# An antibody Fv against a Fibrobacter DUF4314 domain-containing protein

Target sequence: MEQGKFKVGDRIRIVRMDGEPEYSGREGVIDHVSPAYEPLGILEQLHGTWGGLAVQPERDEIEIIQQGE

Starting Fv: VH: EVQLEESGPELVKPGASVKISCKASGYNFTRHDINWLRQKPGQGLEWIGWVVVLSSSYNEKFKDKATLTADTSSSIVYMHLSSLTSDDNAVYFCTRFSQVNYLHYWGEGTLLTVSS VL: DILMTQTPLSLPVSLGDQASISCRSSQSLLDFDGDNQLEWYLQKPGQSPTLLIYKASNRASGVPDRFSGSGSGTDFTLKISRVEAEDLGVYYCFQNLKGPYTFGAGTKLEVK

A model of the two together, with the target as the first chain:
Amino acid sequence: MEQGKFKVGDRIRIVRMDGEPEYSGREGVIDHVSPAYEPLGILEQLHGTWGGLAVQPERDEIEIIQQGE
Amino acid sequence: EVQLEESGPELVKPGASVKISCKASGYNFTRHDINWLRQKPGQGLEWIGWVVVLSSSYNEKFKDKATLTADTSSSIVYMHLSSLTSDDNAVYFCTRFSQVNYLHYWGEGTLLTVSS
Amino acid sequence: DILMTQTPLSLPVSLGDQASISCRSSQSLLDFDGDNQLEWYLQKPGQSPTLLIYKASNRASGVPDRFSGSGSGTDFTLKISRVEAEDLGVYYCFQNLKGPYTFGAGTKLEVK
């Protein structure tokens, strides 16, 4: 997964997230992108309209459905 | 089961600072935002912000009053409130969204009393 | 910011009455998927709020069918078909479509 590929306004779909099966197939628009948190190996966190869930592209399987402007 | 346990009531003097805690259990702490709400006596609810790991988002109204942090090793979220006045008298709730995107898991509330 | 306006602010009832509470938002609460990001909560004295309705019309698990939510866009209604003593408290509408998330001022349901 390429770091920095995601930006505010992109529409994504959560394809798979280990431990959070209720979110599979959920779509939403990114409204926040966070920097890396090295102690946990988190390179990037995404938040969006899918709910109060931190998506981590390095660990999670996600797709960009529509790039934002 | 998901549980949120807030610290106990706080009685402080004007001008001081306070740190309220919310200990989370029963879920992957690094994945779910913890939201903080304020409820002044006899009044409604106000959203302060959310935090997960190093990520946070704030209501602009509270940006200079509240700082949200997370300690991932202990699964505790902290809310630091600065320059306290009687306007800060309130119950403060931590809460988490469910997987269907509504506030389902709630702390018991922390009563903050600022008195001279 | 999305302003949430509830009416009435106080709703005295007799037990067994129907109750109706209105919530109006300053902006549409429809999301990209066509869902209304509008919720109704009940707070009893000394307690944390509990969810009644999400996405404008869906009852949360364990909520009696005497509670119903309706509306779309900017105008929403919570109805209680037959008020029981356990229903007394303060009702809040809430939007989580756009930050900052905002609540209505509350409607106190009380015995007259």
């Amino acid at each position: 997964m390429e770091q920095g590929k995601f930006k505010v306004g992109d529409r994504i779909r959560i394809v798979r997230m280990d431990g959070e099966p209720e979110y599979s197939g959920r779509e939403g628009v990114i409204d926040h992108v966070s920097p890396a948190y090295e102690p946990l190996g988190i390179l990037e966190q995404l938040h969006g309209t899918w709910g109060g869930l931190a998506v981590q592209p390095e660990r999670d399987e996600i797709e960009i459905i529509q790039q934002g402007e | 089961e998901v549980q949120l346990e807030e610290s106990g009531p706080e009685l402080v003097k004007p001008g001081a600072s306070v740190k309220i805690s919310c200990k989370a259990s029963g879920y992957n702490f690094t994945r779910h935002d913890i939201n903080w709400l304020r409820q002044k006596p006899g009044q409604g609810l106000e959203w302060i912000g959310w935090v997960v790991v190093l990520s946070s988002s704030y209501n602009e109204k509270f940006k200079d009053k509240a700082t949200l942090t997370a300690d991932t090793s202990s699964s505790i979220v902290y809310m630091h409130l600065s320059s306290l006045t009687s306007d800060d008298n309130a119950v403060y709730f931590c809460t988490r969204f469910s997987q269907v995107n509504y506030l389902h898991y709630w702390g018991e509330g922390t009563l903050l009393t600022v008195s001279s | 910011d999305i302003l949430m306006t509830q009416t009435p602010l106080s709703l005295p009832v007799s037990l067994g009455d129907q109750a109706s509470i209105s919530c109006r938002s300053s902006q549409s609460l429809l999301d990209f998927d066509g869902d209304n990001q509008l919720e109704w909560y009940l707070q009893k004295p000394g307690q944390s709020p509990t969810l009644l309705i999400y996405k404008a019309s869906n009852r949360a698990s364990g909520v009696p069918d005497r509670f119903s939510g309706s509306g779309s866009g900017t105008d929403f209604t919570l109805k209680i078909s037959r008020v029981e003593a356990e229903d007394l408290g303060v009702y809040y509408c809430f939007q989580n479509l756009k930050g900052p998330y905002t609540f209505g001022a509350g409607t106190k349901l009380e015995v007259k």

The heavy chain covers most of the site. Its CDR-H1 hydrogen-bonds to the backbone of target G52 and A54 and reaches the acidic E20 and D60. CDR-H2 lies against target S34, Y37, Q45 and H47, while CDR-H3 meets target E22, Y23 and R26. Light-chain CDR-L1 sits by target R11.

Numbering is sequential along each chain and follows no antibody scheme. All structures and binding effects described here are computed predictions, not measurements. Each step starts from the working design, the best one so far.

## CDR-H2 and the target loop around Y37

Step 1. The binder with heavy-chain L54Y is predicted to be a stronger hit than the starting Fv. Leucine rests only against target Y37. Tyrosine keeps that contact, extends to target S34, P35, I42 and Q45, and hydrogen-bonds to the P35 backbone. A broad ring with a polar tip seems to suit this partly polar surface, and the substitution enters the working design.

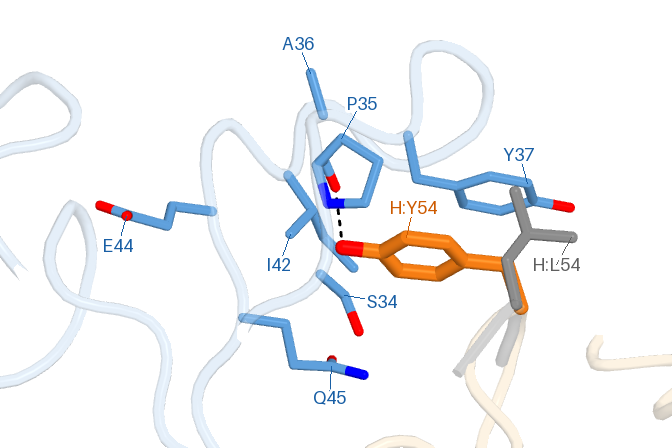
Heavy-chain L54Y near target P35, Y37 and Q45, with the old side chain gray, the new one orange and target residues blue. Dashes in these pictures mark polar contacts in a single prediction; only those that persist from model to model count as bonds in the text.

Step 2. With heavy-chain V52L and Y54R, affinity is estimated to be lower than that of the working design. Position 52 keeps target A54 but loses H47, and arginine retains only target Y37 from the tyrosine's contacts. Heavy-chain S55 also loses its hydrogen bond to target Q45. Either substitution could contribute, and neither is kept.

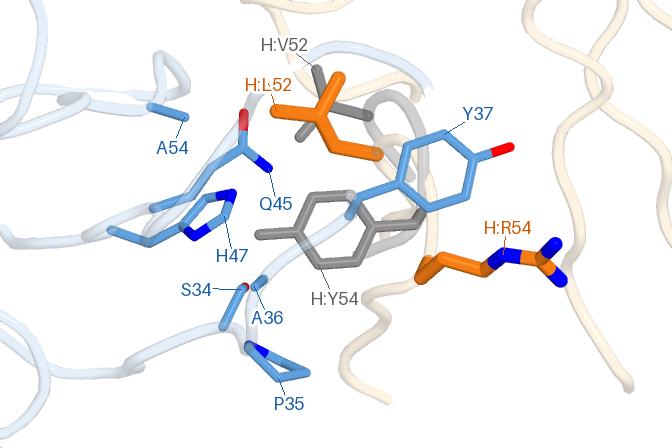
Heavy-chain V52L and Y54R with target Y37, H47 and A54.

Step 3. Built from the working design, the variant with heavy-chain V52L alone is the weaker predicted binder. Contact with target H47 again disappears, and heavy-chain Y54 loses its hold on target S34 and P35. The longer side chain may shift the loop enough to unseat its neighbor, so valine stays.

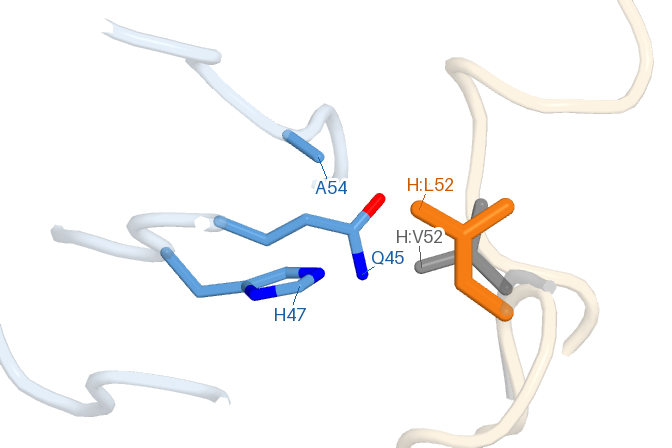
Heavy-chain V52L beside target Q45, H47 and A54.

## Around target H47 and G52

Step 4. Heavy-chain D33I with Y54R makes for an essentially unchanged binder in the prediction. Isoleucine preserves the backbone hydrogen bond to target G52 but cannot replace aspartate's bond to target H47, and arginine again meets only target Y37. Heavy-chain S55 trades its bond to target Q45 for bonds to target H32 and H47, which may offset those losses. The pair is not adopted.

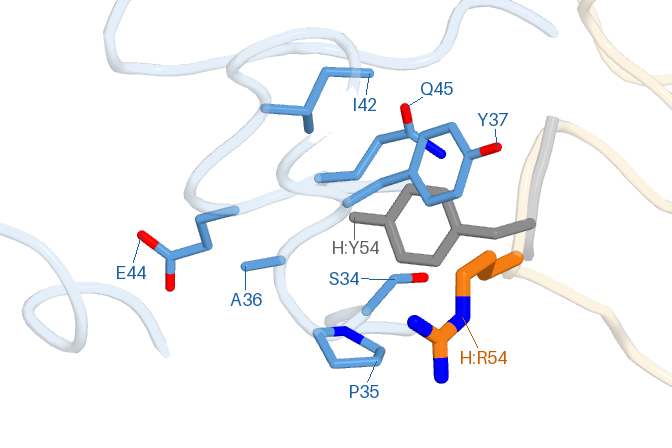
Heavy-chain Y54R beside target P35, Y37 and Q45.

Step 5. The variant with heavy-chain D33E and S98N is predicted to be affinity-enhancing. Glutamate bonds to target H47 and the G52 backbone just as aspartate does, and position 98 only grazes target Y23 before and after. Glutamate's extra reach might improve the bond geometry, but the contacts do not explain the gain or show which substitution supplies it. Both join the working design.

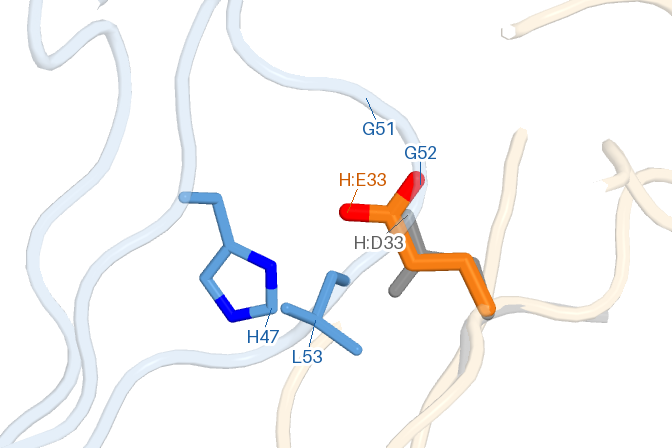
Heavy-chain D33E with target H47, G51, G52 and L53.

## CDR-L1 at the margin of the site

Step 6. Following light-chain Q37M, computed affinity stays about level with the working design. Neither glutamine nor methionine makes lasting contact with the target, which probably explains why the change in polarity matters little. Glutamine remains.

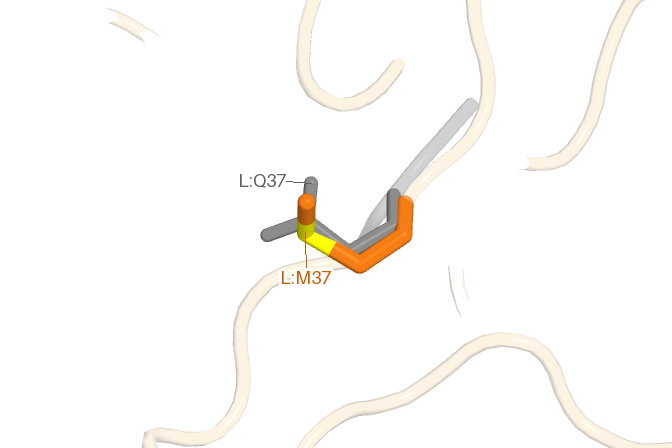
Light-chain Q37M, with no target residue close enough to draw.

## CDR-H1 and CDR-H2

Step 7. The binder with heavy-chain T30L and Y54L is a weaker predicted hit than the working design. Leucine at 30 firms up a faint contact with target L40, while leucine at 54 gives up the tyrosine's hydrogen bond and meets only target Y37. Undoing step 1 is a plausible cause, though T30L is not tested alone. Both are dropped.

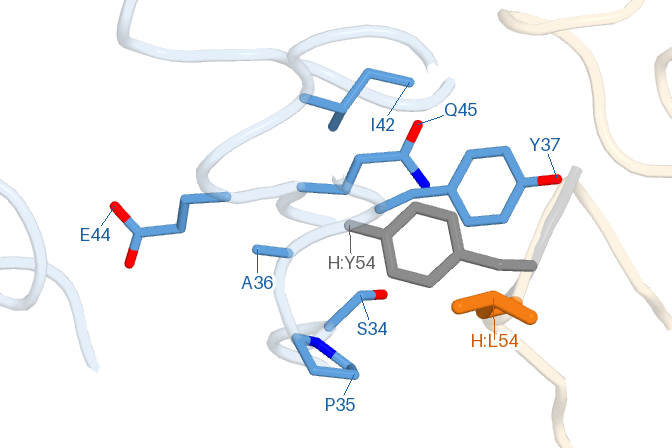
Heavy-chain Y54L near target P35, Y37 and I42.

Step 8. The heavy-chain S56G variant's affinity is estimated to be close to that of the working design. Both residues only brush target H32, so the serine hydroxyl appears dispensable. Elsewhere, heavy-chain R31 gains contact with target M17 and heavy-chain W50 loses target H32. Serine is retained.

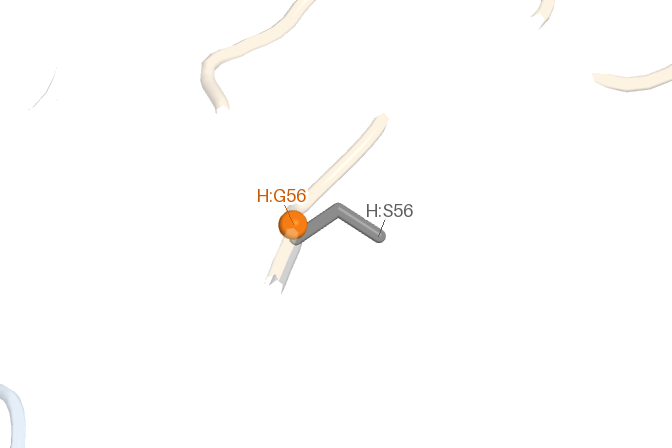
Heavy-chain S56G, with no target residue near enough to appear.

Step 9. Made from the working design, the heavy-chain R31Q variant is modelled as neither clearly stronger nor weaker. Arginine forms a salt bridge with target D60 and a hydrogen bond to Q56, but sits near the positive target R59. Glutamine gives these up, touches target M17, bonds to the target D18 backbone and preserves the backbone pairing with target A54. New contacts and less repulsion may balance the lost salt bridge. Arginine stays.

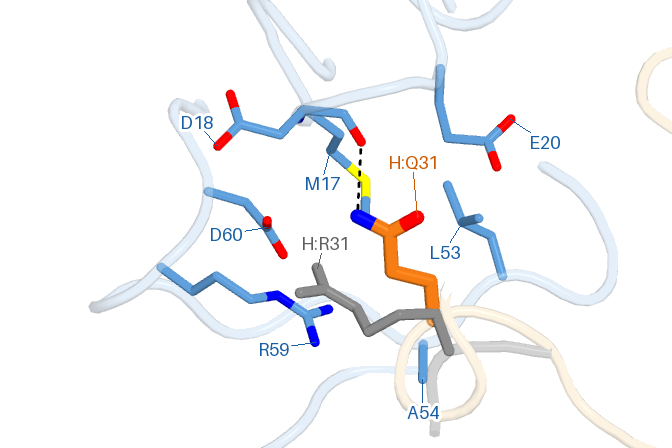
Heavy-chain R31Q among target M17, D18, A54, R59 and D60.

Step 10. Heavy-chain V52P makes for a far worse predicted binder and is discarded. Valine rests against target A54, whereas the proline variant cannot be placed reliably, leaving no contacts to compare. Proline restricts the backbone and removes its amide hydrogen, so it may distort CDR-H2.

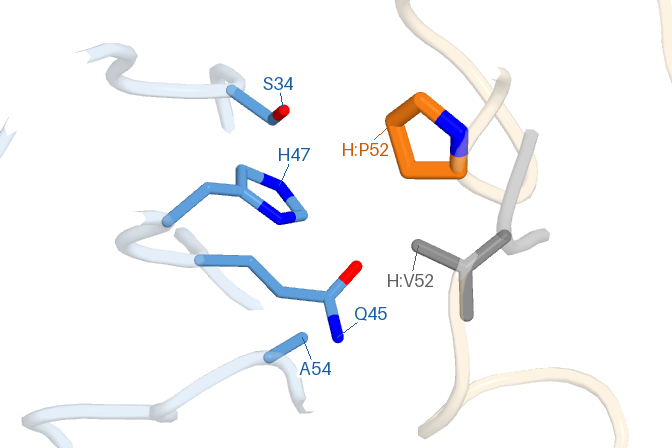
Heavy-chain V52P with target S34, Q45, H47 and A54.

Step 11. Heavy-chain S56R is predicted to be affinity-preserving. Despite its length and charge, arginine only skims target H32, as serine does, while heavy-chain S55 gains contact with target H47. Together with the glycine result, this suggests that position 56 contributes little to the interface. The working design is unchanged.

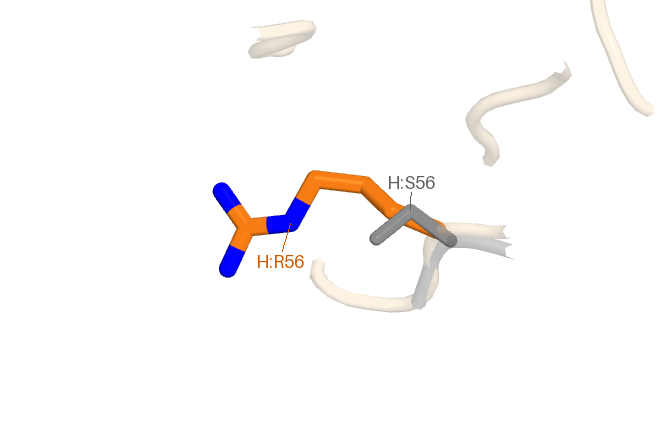
Heavy-chain S56R, with no target residue within drawing distance.

Step 12. Following heavy-chain T30A, modelled affinity is maintained. Threonine has only glancing contact with target L40, A54 and Q56, and alanine with A54 alone, so there seems little to lose. Alanine is not carried forward.

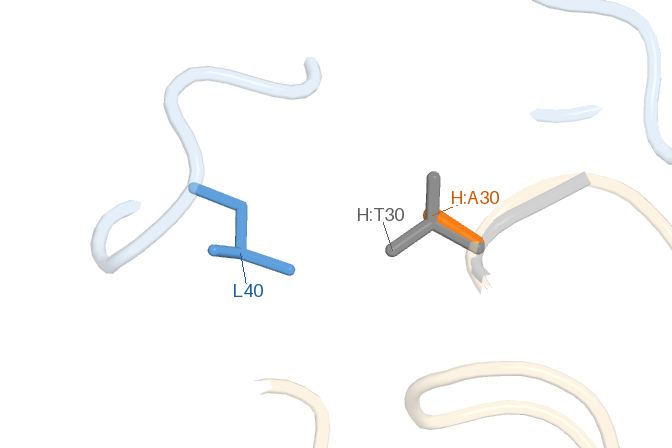
Heavy-chain T30A beside target L40.

## Around target E20 and R11

Step 13. The binder with heavy-chain H32L and light-chain F32I is predicted to be a far weaker hit than the working design. Leucine keeps target L53 but loses histidine's hydrogen bond and packing with target E20. Phenylalanine lies across target R11, E27, G28 and V29, a surface that isoleucine hardly reaches. Aliphatic side chains seem a poor replacement for one or both rings, although their separate costs are unknown. Both rings stay.

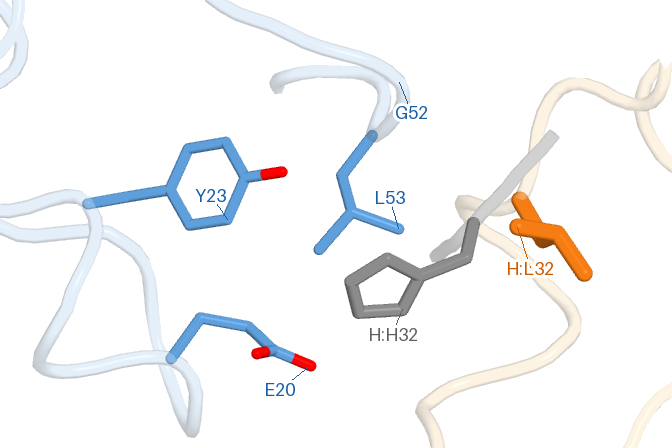
Heavy-chain H32L with target E20, Y23, G52 and L53.

## CDR-H2, CDR-H3 and the light-chain loops

Step 14. With heavy-chain V53R and Y54L, affinity is estimated to be near that of the working design. Position 53 exchanges packing against target Y37 for faint contacts with L43, Q45 and Q56. Leucine at 54 meets only target I42, and heavy-chain R31 gains target M17. These contacts do not explain why losing tyrosine is tolerated here, and the pair is not adopted.

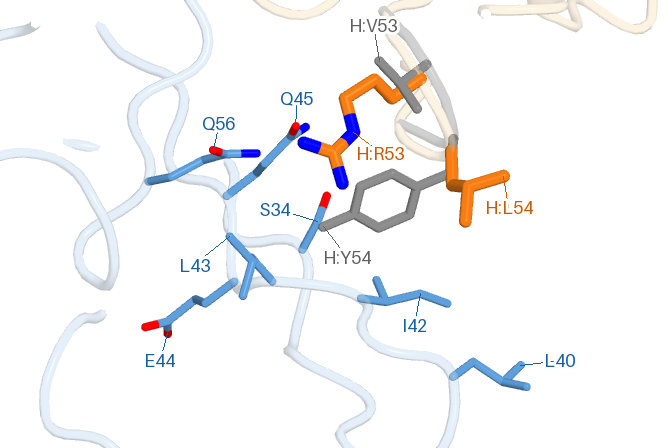
Heavy-chain V53R and Y54L near target I42, L43, Q45 and Q56.

Step 15. Built on the working design, the variant with heavy-chain Q99G and light-chain G99Y is the weaker predicted binder. Glycine preserves the backbone hydrogen bond to target R26 but has no side chain to lay against target E22 and Y23. The new tyrosine, at a position previously out of steady contact, only grazes target D31. Lost packing probably outweighs that small addition, and neither substitution is kept.

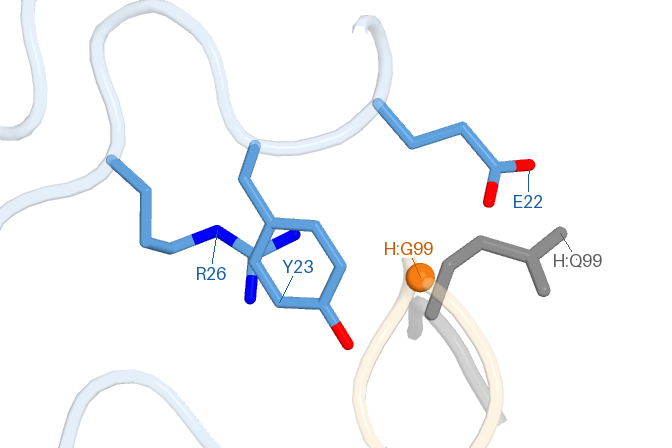
Heavy-chain Q99G with target E22, Y23 and R26.

Step 16. Heavy-chain Y54N with light-chain D33N makes for a better predicted binder. Asparagine at 54 covers less surface than tyrosine but keeps target Y37, and replaces the bond to target P35 with bonds to the A36 backbone and Q45. Heavy-chain S55 switches from target Q45 to H47, and heavy-chain T72 meets target L40.

Light-chain position 33 goes from no lasting contact to a faint one with target E27. Its aspartate lies near that glutamate in the starting complex, so removing the charge may ease repulsion. The new hydrogen bonds, the neutral side chain or both could account for the gain, and both substitutions enter the working design.

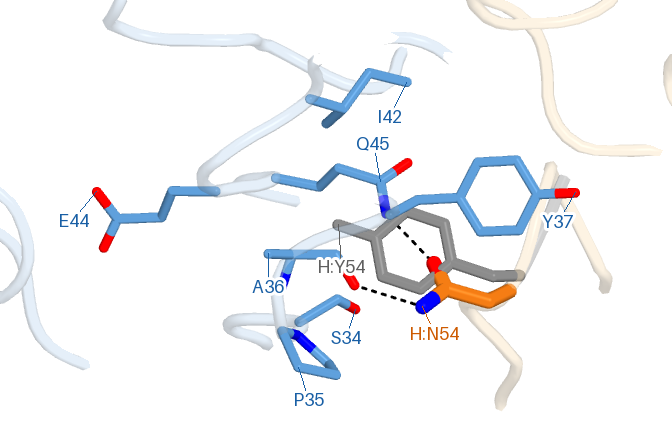
Heavy-chain Y54N beside target A36, Y37 and Q45.

Step 17. The variant with heavy-chain S55K and F97Q is predicted to be affinity-lowering. Lysine lies against target H32 and H47 but forfeits serine's hydrogen bonds to target S34 and H47. Phenylalanine only brushes target G52, whereas glutamine contacts target Y23 and G52 and bonds to R26. Bonds from heavy-chain E33 to target H47 and from heavy-chain N54 to target A36 also disappear. The disrupted polar network seems to cost more than glutamine adds, and the pair is dropped.

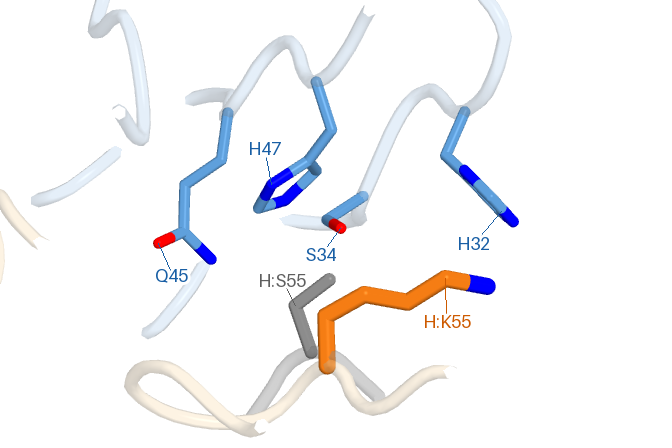
Heavy-chain S55K among target H32, S34, Q45 and H47.

## The whole interface

The best design comes from step 16. It carries heavy-chain D33E, L54N and S98N with light-chain D33N, and is predicted to bind far better than the starting Fv, with a confidently modelled interface.

Final Fv: VH: EVQLEESGPELVKPGASVKISCKASGYNFTRHEINWLRQKPGQGLEWIGWVVVNSSSYNEKFKDKATLTADTSSSIVYMHLSSLTSDDNAVYFCTRFNQVNYLHYWGEGTLLTVSS VL: DILMTQTPLSLPVSLGDQASISCRSSQSLLDFNGDNQLEWYLQKPGQSPTLLIYKASNRASGVPDRFSGSGSGTDFTLKISRVEAEDLGVYYCFQNLKGPYTFGAGTKLEVK

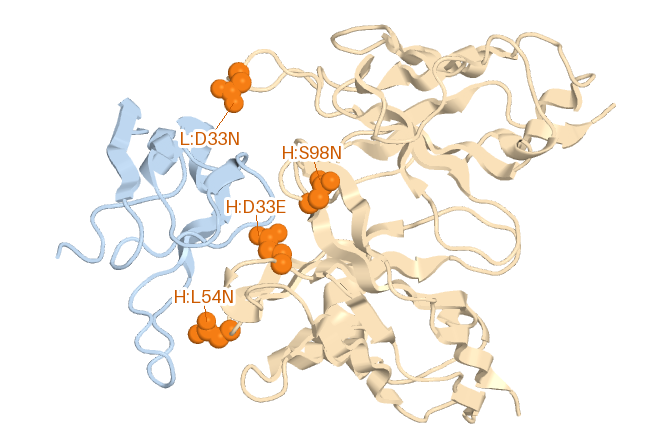
The final complex, with the target pale blue, the binder pale orange and side chains that differ from the start as orange spheres.

The predictions favor a CDR-H1 that pairs with the backbone of target G52 and A54, with heavy-chain H32 bonding to target E20 and heavy-chain E33 to target H47. In CDR-H2 they favor compact valine at 52, a neutral hydrogen-bonding side chain at 54, and probably small, polar serine at 55. Tyrosine at 54 improves on leucine by itself, while asparagine is supported only alongside light-chain D33N. Heavy-chain Q99 against target E22 and Y23, and the light-chain F32 ring against target R11 and V29, also appear worth preserving.

Heavy-chain position 56 tolerates both glycine and arginine, and heavy-chain T30A, heavy-chain R31Q and light-chain Q37M change little. The predictions argue most directly against leucine and especially proline at heavy-chain 52. On the evidence of paired substitutions, they also discourage aliphatic replacements for the rings at position 32 of both chains, glycine at heavy-chain 99, and lysine at heavy-chain 55, within the polar network around target H47.